# Antibody substitutions against adenovirus E4 ORF4

A tryptophan sits on a helical face of the Early 4 ORF4 protein of human adenovirus C serotype 2, with a row of tyrosines beside it and charged residues around them. This patch is the target for a series of antibody Fv designs.

Target sequence: MVLPALPAPPVCDSQNECVGWLGVAYSAVVDVIRAAAHEGVYIEPEARGRLDALREWIYYNYYTERAKRRDRRRRSVCHARTWFCFRKYDYVRRSIWHDTTTNTISVVSAHSVQ

Starting antibody: VH: EVQLVESGAEVKKPGSSVKVSCKASGGTSNAYFLSWVRQAPGQGLEWMGRIFVFYGITRYAQKFQGRVTITADESTSTAYMELSSLRSEDTAVYYCARTRFSEEGVKTEYWGQGTTVTVSS VL: QSALTQPASVSGSLGQSVTISCTGTSSDIGDQNFVSWYQQHPGKAPNLMIYDTNRASGVSNRFSGSKSGNTASLTISGLQAEDEADYYCSSRNSNLEEVFGGGTKLTVL

Co-folded model of the target and the binder:
Amino acid sequence: MVLPALPAPPVCDSQNECVGWLGVAYSAVVDVIRAAAHEGVYIEPEARGRLDALREWIYYNYYTERAKRRDRRRRSVCHARTWFCFRKYDYVRRSIWHDTTTNTISVVSAHSVQ
Amino acid sequence: EVQLVESGAEVKKPGSSVKVSCKASGGTSNAYFLSWVRQAPGQGLEWMGRIFVFYGITRYAQKFQGRVTITADESTSTAYMELSSLRSEDTAVYYCARTRFSEEGVKTEYWGQGTTVTVSS
Amino acid sequence: QSALTQPASVSGSLGQSVTISCTGTSSDIGDQNFVSWYQQHPGKAPNLMIYDTNRASGVSNRFSGSKSGNTASLTISGLQAEDEADYYCSSRNSNLEEVFGGGTKLTVL
């Protein structure tokens, strides 16, 4: 009945570490979607859209940055594009909620969160 | 089933702009890339750019930099491609297409019917 | 000039096999870049046939794709009259742009 959670993004000190973590983030998003389907958890349309968009966008950026692997070995800071992925991931992580009473994943309203 | 329907044919003068629409139906979310690809008469396919519809983020081919703008209106499930400063070489069929990226490859699986744009004096 | 080089035309007899090549630089079609193949009949939109080495939904097992170094290949076995079409390869290059080959006209004799 309990679905896997999206882990909080780590602090990354280099582009290589940031890209490695994009792979972890992708897998975590896929795991939530897959586990919900397997357990019969209903994902409300807005929450599903956020999860789907995050999955597609993180993979697009992970694949892209992985292809540049040899050129980025020496970088000591995470690229803006990779940080954007982390911000979107964290936003979705904070905004979706699994209600075990109704067995539903939904978006937490901004007006009701404090 | 996903369907992409483009706006009708256009005849334009050099120096003007054209805006082609692409309406998506049959899908369930805005979590996809929409690409624009053109084909001049008797010529090959030429990628112009794409938008990730959910975030509104674009990438343009260097050749079209500064002349192309791709947008999406999620309330109407419609994407637009605007090409400015038209020349006779811009005479082509303009396709919209849905692109997906995965560890298995790049799939541009759903295509619009194409919009013919003719640029002539 | 197209970023990916294809032969302008190829031909084969009914029932034979043909191979269409697609070659580019390592930045356009290298180790980490997937290649896709499209079939286009006259007056119609392109139709996805192959993405990397996978066949798109509904595509006959007569079509197969492979890649070695900076060259991708589309092989069509058991040629049929309806295979006569234009074929394009595509790749996403290191600049995040999609690039297409110039196209290959397949004639079935």
């Amino acid at each position: 009945m309990v679905l896997p959670a999206l882990p909080a993004p780590p602090v990354c000190d280099s582009q290589n570490e940031c890209v490695g973590w994009l792979g972890v983030a992708y897998s975590a998003v896929v795991d939530v979607i897959r586990a919900a389907a397997h357990e019969g958890v209903y994902i409300e349309p807005e929450a599903r859209g956020r999860l789907d968009a995050l999955r597609e966008w993180i993979y697009y950026n992970y694949y892209t940055e992985r292809a540049k692997r040899r050129d980025r070995r020496r970088r000591s800071v995470c690229h803006a594009r990779t940080w954007f992925c982390f911000r979107k991931y964290d936003y979705v992580r904070r905004s979706i909620w699994h209600d075990t009473t109704t067995n539903t994943i939904s978006v937490v309203s901004a007006h009701s969160v404090q | 089933e996903v369907q992409l329907v483009e706006s009708g044919a256009e005849v334009k003068k050099p120096g003007s702009s054209v805006k082609v629409s692409c309406k998506a139906s049959g899908g369930t979310s805005n979590a996809y890339f929409l690409s624009w690809v053109r084909q001049a008469p008797g010529q090959g396919l030429e990628w112009m750019g794409r938008i990730f519809v959910f975030y509104g983020i674009t990438r343009y081919a260097q050749k079209f930099q500064g002349r192309v703008t791709i947008t999406a209106d999620e309330s109407t499930s419609t994407a637009y491609m605007e090409l400015s400063s038209l020349r006779s070489e811009d005479t082509a069929v303009y396709y919209c297409a849905r692109t997906r990226f995965s560890e298995e490859g790049v799939k541009t699986e759903y295509w619009g019917q194409g919009t013919t744009v003719t640029v002539s004096s | 000039q197209s970023a990916l080089t294809q032969p302008a035309s190829v031909s084969g007899s009914l029932g034979q096999s043909v191979t269409i090549s697609c070659t580019g630089t390592s930045s356009d079609i290298g180790d980490q870049n997937f290649v896709s193949w499209y079939q286009q009949h006259p007056g119609k939109a392109p139709n996805l046939m192959i993405y990397d080495t996978n066949r798109a939904s509904g595509v006959s097992n007569r079509f197969s794709g492979s890649k070695s170094g900076n060259t991708a290949s589309l092989t069509i076995s058991g040629l049929q009259a309806e295979d006569e079409a234009d074929y394009y390869c595509s790749s996403r290059n290191s600049n995040l742009e999609e690039v297409f080959g110039g196209g290959t006209k397949l004639t079935v004799l």

Every structure and outcome here comes from computational prediction, and none has been measured. Numbering runs sequentially along each chain, without a standard antibody scheme.

In the starting design, our first lead, heavy-chain F33, F52, Y55 and I57 surround target W57, while the light chain covers target Y63, T64 and A67.

1. The design with light-chain L96→D is a comparable predicted hit to the current lead. In CDR-L3, the leucine rests against target T64. Aspartate keeps that contact and hydrogen-bonds to target Y60, but some packing is lost elsewhere, and the substitution is set aside.

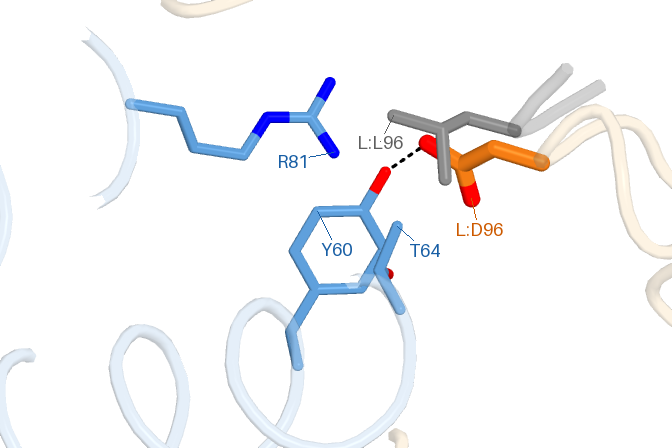
Light-chain L96→D with target Y60, T64 and R81, showing the old side chain in gray, the new one in orange and target residues in blue. Each close-up shows one of several predicted models, with close polar atoms joined by dashes; some don't hold up in repeat predictions, and the text doesn't count them.

2. The heavy-chain F54→S + light-chain Q32→M variant is predicted to bind far worse. The phenylalanine covers target G49, R50 and A53, and the glutamine meets target Y63 and A67. The variant cannot be placed reliably. Losing the ring is a plausible cause, though the two effects cannot be separated.

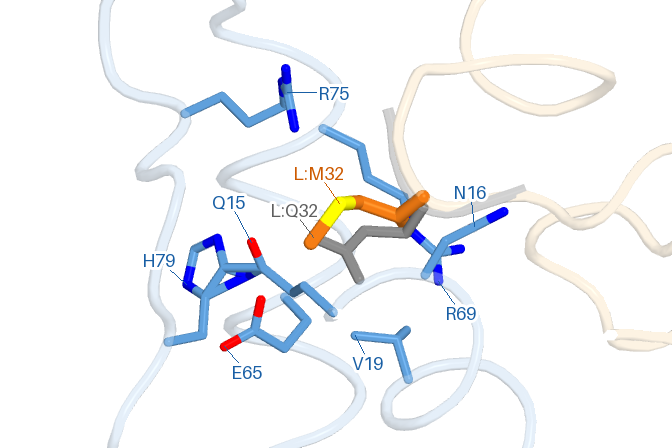
Light-chain Q32→M, with the old binder laid onto the new pose, near target residues including Q15, E65 and R69.

3. Carrying heavy-chain A31→L + light-chain F34→W, this design is expected to underperform the current lead by a wide margin. The alanine fits against target D52 and A53, and the phenylalanine against target Y63. Either larger replacement might crowd the interface, but there is no dependable pose to check.

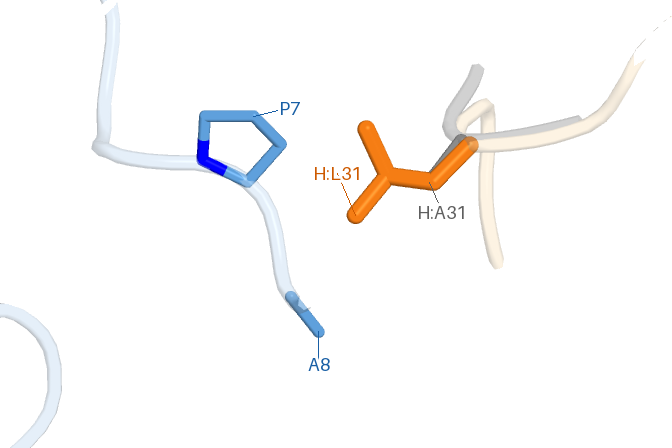
Heavy-chain A31→L, with the old binder laid onto the new pose, beside target P7 and A8.

4. With light-chain R92→L, predicted binding improves, and this design becomes the current lead. The CDR-L3 arginine lies against target Y60 and Y63 and hydrogen-bonds to T64, whereas leucine keeps only the Y63 contact. A compact hydrophobic side chain may suit this aromatic surface because it avoids the cost of partly burying a charge.

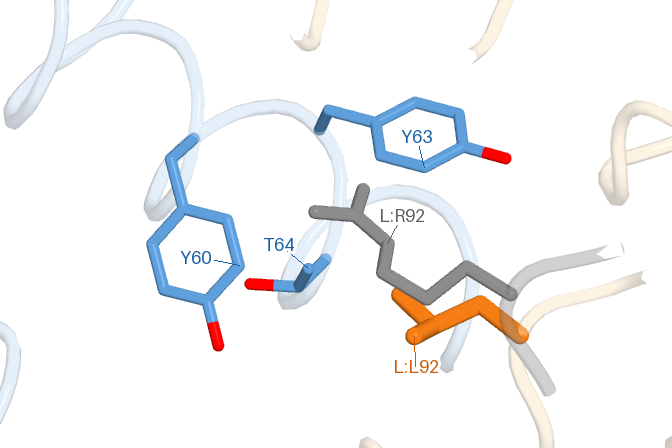
Light-chain R92→L with target Y60, Y63 and T64.

5. Light-chain Q32→E gives a computed hit on a par with the current lead, which stays. The glutamine now touches target A67 and R69. Glutamate keeps the first and forms a salt bridge with target R66, a gain perhaps offset by the lost backbone hydrogen bond between light-chain F34 and target Y63.

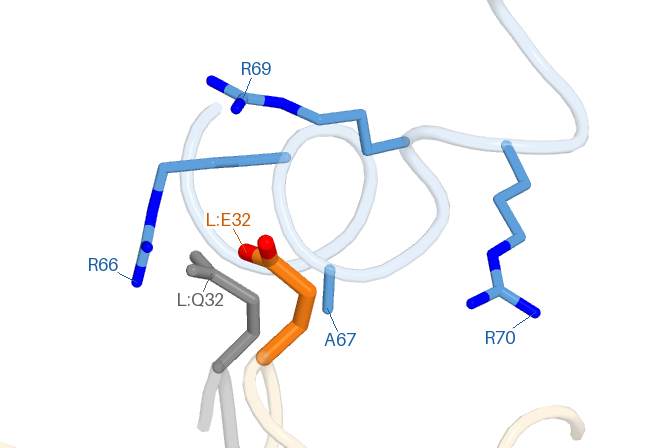
Light-chain Q32→E with target R66, A67, R69 and R70.

6. The heavy-chain F33→M + light-chain N33→E variant binds far worse in the prediction. The phenylalanine nestles against target W57 and Y60, while the asparagine only grazes target Y63 and A67. That makes lost aromatic packing the likelier explanation, although both change together and the new pose is uncertain.

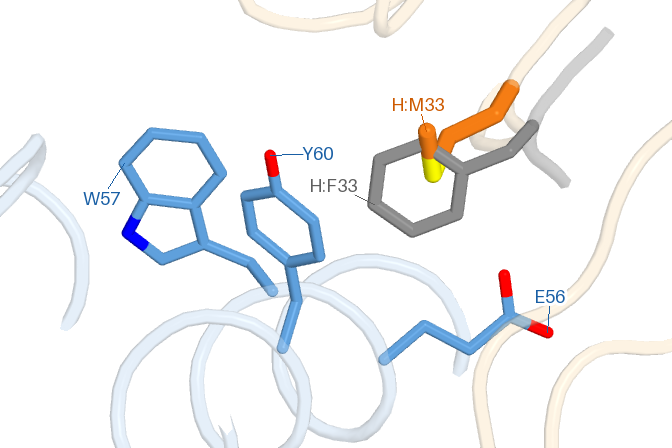
Heavy-chain F33→M with target E56, W57 and Y60.

7. The design carrying heavy-chain F54→E falls far short of the current lead in modelled binding. A carboxylate replaces the CDR-H2 ring lying across target G49, R50 and A53, and no trustworthy pose emerges. Glycine and alanine leave a shallow surface on a helix, which probably suits a flat ring better than a charge that needs water.

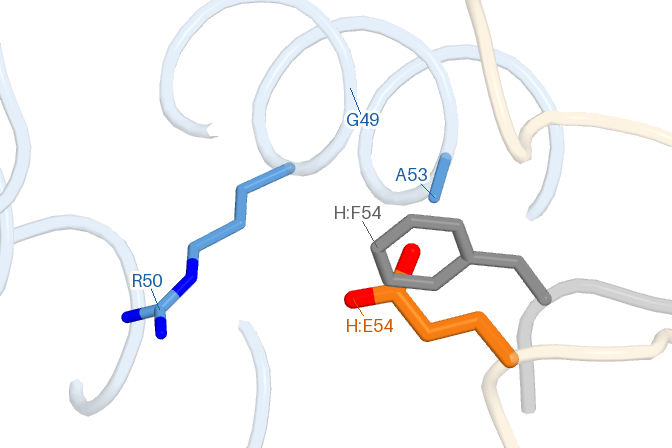
Heavy-chain F54→E with target G49, R50 and A53.

8. With heavy-chain Y55→D + light-chain S94→Y, predicted binding is severely impaired. The heavy-chain tyrosine contacts target A53, W57 and K88, while the serine just brushes target K68. The new contacts are unresolved, but stripping a ring away from target W57 could account for the drop.

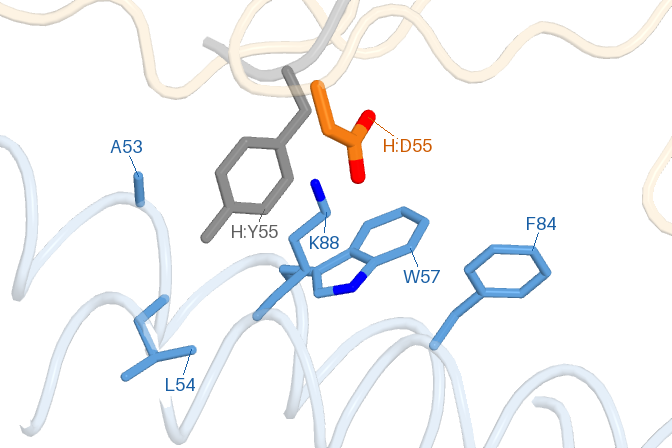
Heavy-chain Y55→D with target A53, L54, W57, F84 and K88.

9. The design with light-chain S27→W + L96→D is a far stronger predicted hit and becomes the current lead. The serine hardly reaches target R70, whereas tryptophan leans on target K68. Aspartate retains leucine's contact with target T64 and adds salt bridges to K68 and R81, which may outweigh repulsion from nearby E65. It makes neither bridge in design 1, so its value may depend on its neighbours, and neither substitution earns sole credit.

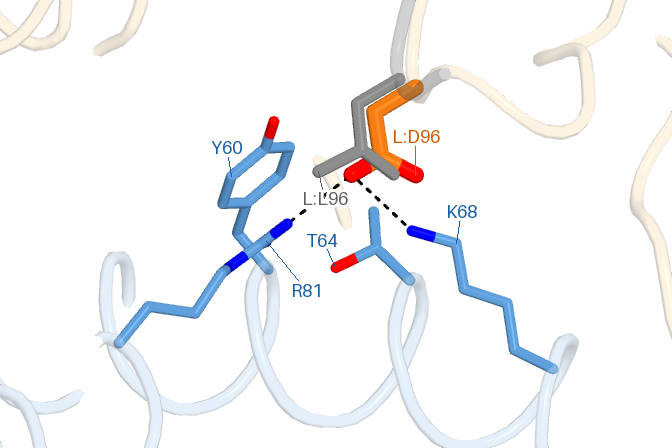
Light-chain L96→D with target Y60, T64, K68 and R81.

10. The heavy-chain Y55→I + S102→M variant is expected to bind far worse. The tyrosine meets target A53, W57 and K88, and the serine has a backbone hydrogen bond with target Y59. As in design 8, the pose becomes unreliable, hinting that the tyrosine matters, though it is not replaced alone in either.

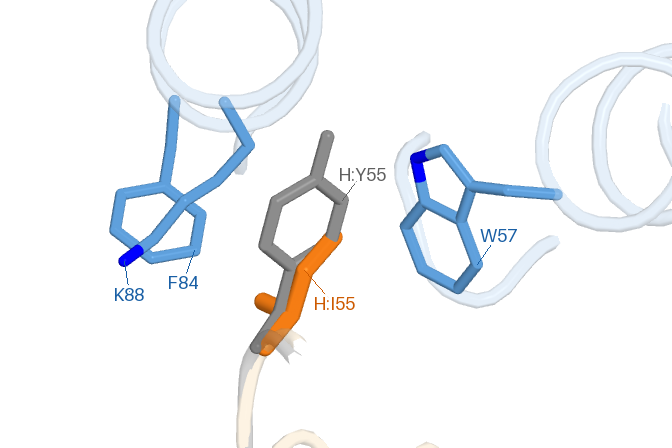
Heavy-chain Y55→I, with the old binder laid onto the new pose, near target W57, F84 and K88.

11. Carrying light-chain W27→S + N33→D, this design roughly matches the current lead in predicted binding and is not kept. Serine gives up the packing against target K68. Aspartate trades asparagine's hydrogen bond to target Y63 for packing there and a salt bridge to R66. Either the tryptophan contributes little or the new contacts compensate.

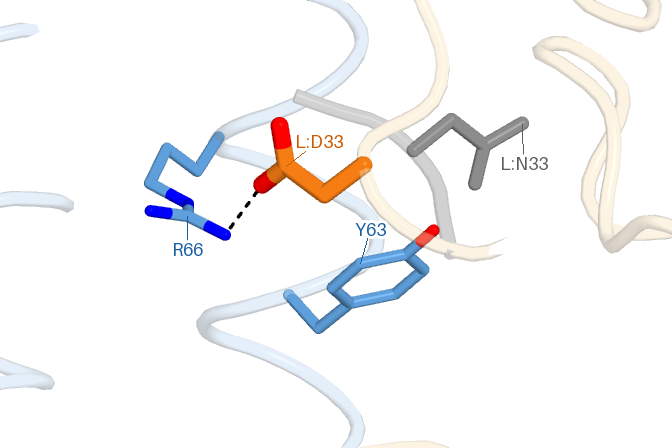
Light-chain N33→D with target Y63 and R66.

12. With heavy-chain F54→Y, computed binding improves, making this the current lead. Tyrosine still covers target G49 and A53 but no longer rests against R50. Keeping a ring fits the lesson of design 7, though the contacts do not explain why the added hydroxyl helps.

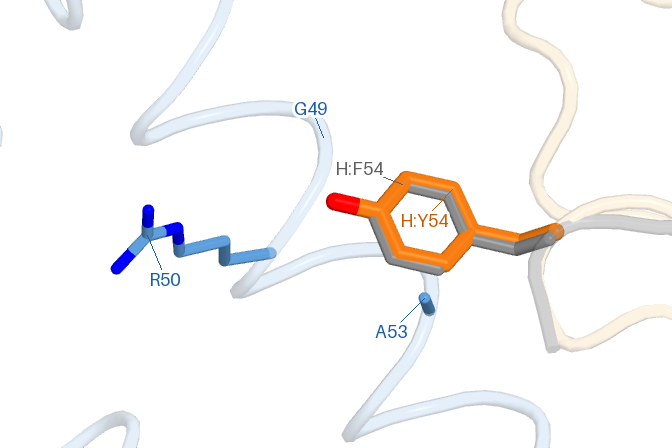
Heavy-chain F54→Y with target G49, R50 and A53.

13. Heavy-chain S102→W + light-chain N33→W gives a slightly weaker predicted hit. The serine's backbone hydrogen bond with target Y59 disappears, as does the asparagine's bond to target Y63. The added bulk seems to buy little: the heavy-chain tryptophan only skims target Y59, and the light-chain one finds no consistent partner.

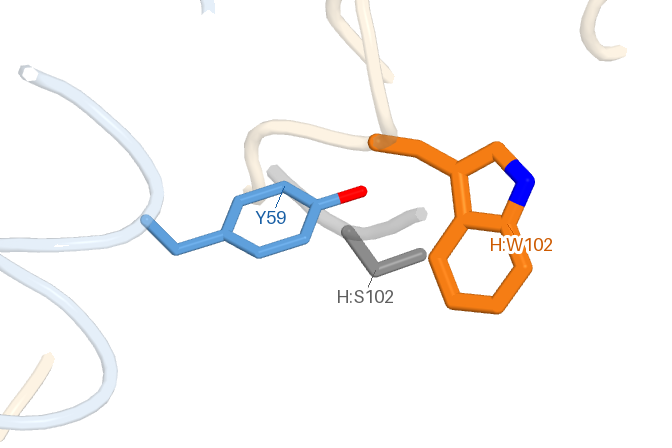
Heavy-chain S102→W with target Y59.

14. The heavy-chain E103→V + V106→M variant is predicted to bind worse. In CDR-H3, the glutamate touches target Y26 and Y59, and its replacement keeps only Y59, adding a backbone hydrogen bond. Methionine takes over the packing against target Y63, but light-chain N33 and F34 lose their hydrogen bonds to that tyrosine, which may explain the decline.

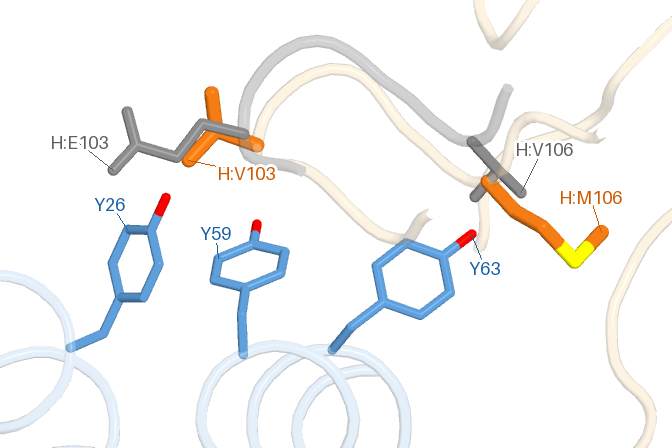
Heavy-chain E103→V + V106→M with target Y26, Y59 and Y63.

15. The design carrying light-chain D96→E about equals the current lead in modelled binding, so aspartate stays. Both acids touch target T64 and form salt bridges with K68 and R81. Glutamate also hydrogen-bonds to target Y60 but comes close to the like-charged E65. Charge appears to matter more here than length.

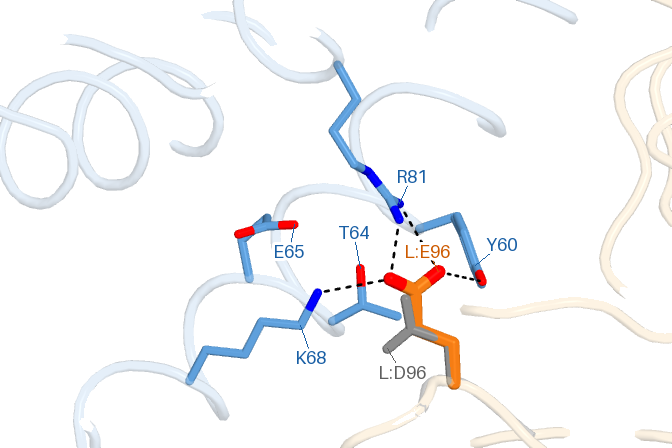
Light-chain D96→E with target Y60, T64, E65, K68 and R81.

16. With heavy-chain E103→I, predicted binding is essentially unchanged, and the current lead stands. Glutamate's packing against target Y26 and Y59 shrinks to a glancing contact with Y59. This tolerance suggests, without proving, that the methionine is the costlier substitution in design 14.

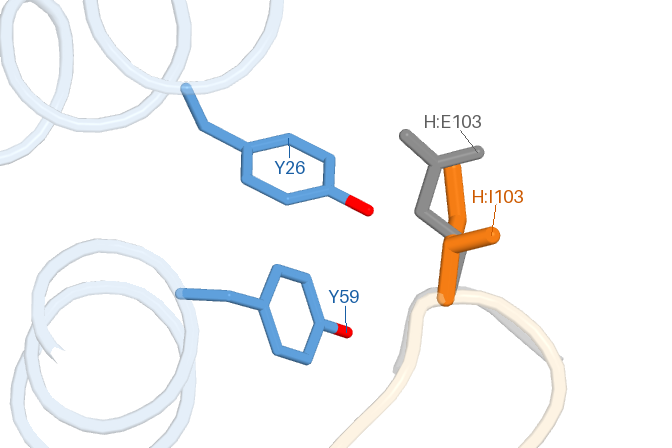
Heavy-chain E103→I with target Y26 and Y59.

17. Light-chain S26→E gives a comparable predicted hit and is not carried forward. A backbone hydrogen bond with target R70 becomes a salt bridge, while light-chain W27 loses contact with target K68. The new ion pair may add little because water competes for both charges.

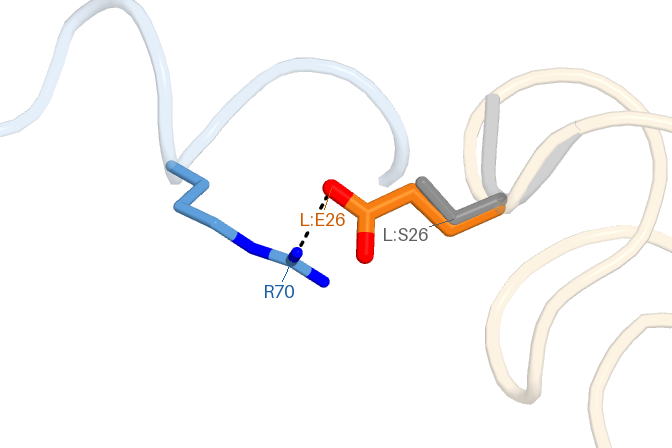
Light-chain S26→E with target R70.

The best design overall is design 12, which combines heavy-chain F54→Y with light-chain S27→W + R92→L + L96→D and is predicted to bind far better than the start.

Its sequence: VH: EVQLVESGAEVKKPGSSVKVSCKASGGTSNAYFLSWVRQAPGQGLEWMGRIFVYYGITRYAQKFQGRVTITADESTSTAYMELSSLRSEDTAVYYCARTRFSEEGVKTEYWGQGTTVTVSS VL: QSALTQPASVSGSLGQSVTISCTGTSWDIGDQNFVSWYQQHPGKAPNLMIYDTNRASGVSNRFSGSKSGNTASLTISGLQAEDEADYYCSSLNSNDEEVFGGGTKLTVL

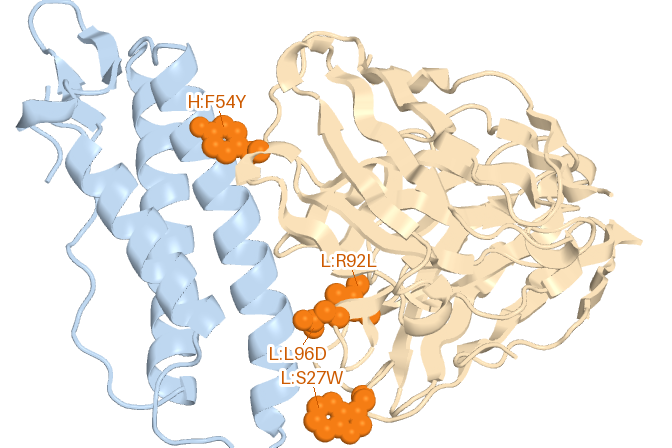
The whole final complex, with the target in pale blue, the binder in pale orange and side chains that differ from the start as orange spheres.

Against this target, the predictions favor an aromatic heavy-chain core. Heavy-chain F33, F52 and Y55 gather around target W57, and heavy-chain F101 meets target Y59, Y60 and Y63. The clearest preference is at heavy-chain position 54, over target G49 and A53, where tyrosine ranks above phenylalanine and glutamate far below.

On the light chain, they favor leucine over arginine at position 92 and, in that setting, either acid at position 96 to pair with target K68 and R81. Light-chain W27 may help, and the hydrogen bonds from light-chain N33 and F34 to target Y63 look worth keeping unless other contacts replace them.

The predictions argue against removing the heavy-chain rings and, more tentatively because the substitutions come in pairs, against enlarging heavy-chain A31, S102 or V106, or light-chain F34. Extra salt bridges from CDR-L1 to target R66 or R70 bring no clear predicted gain.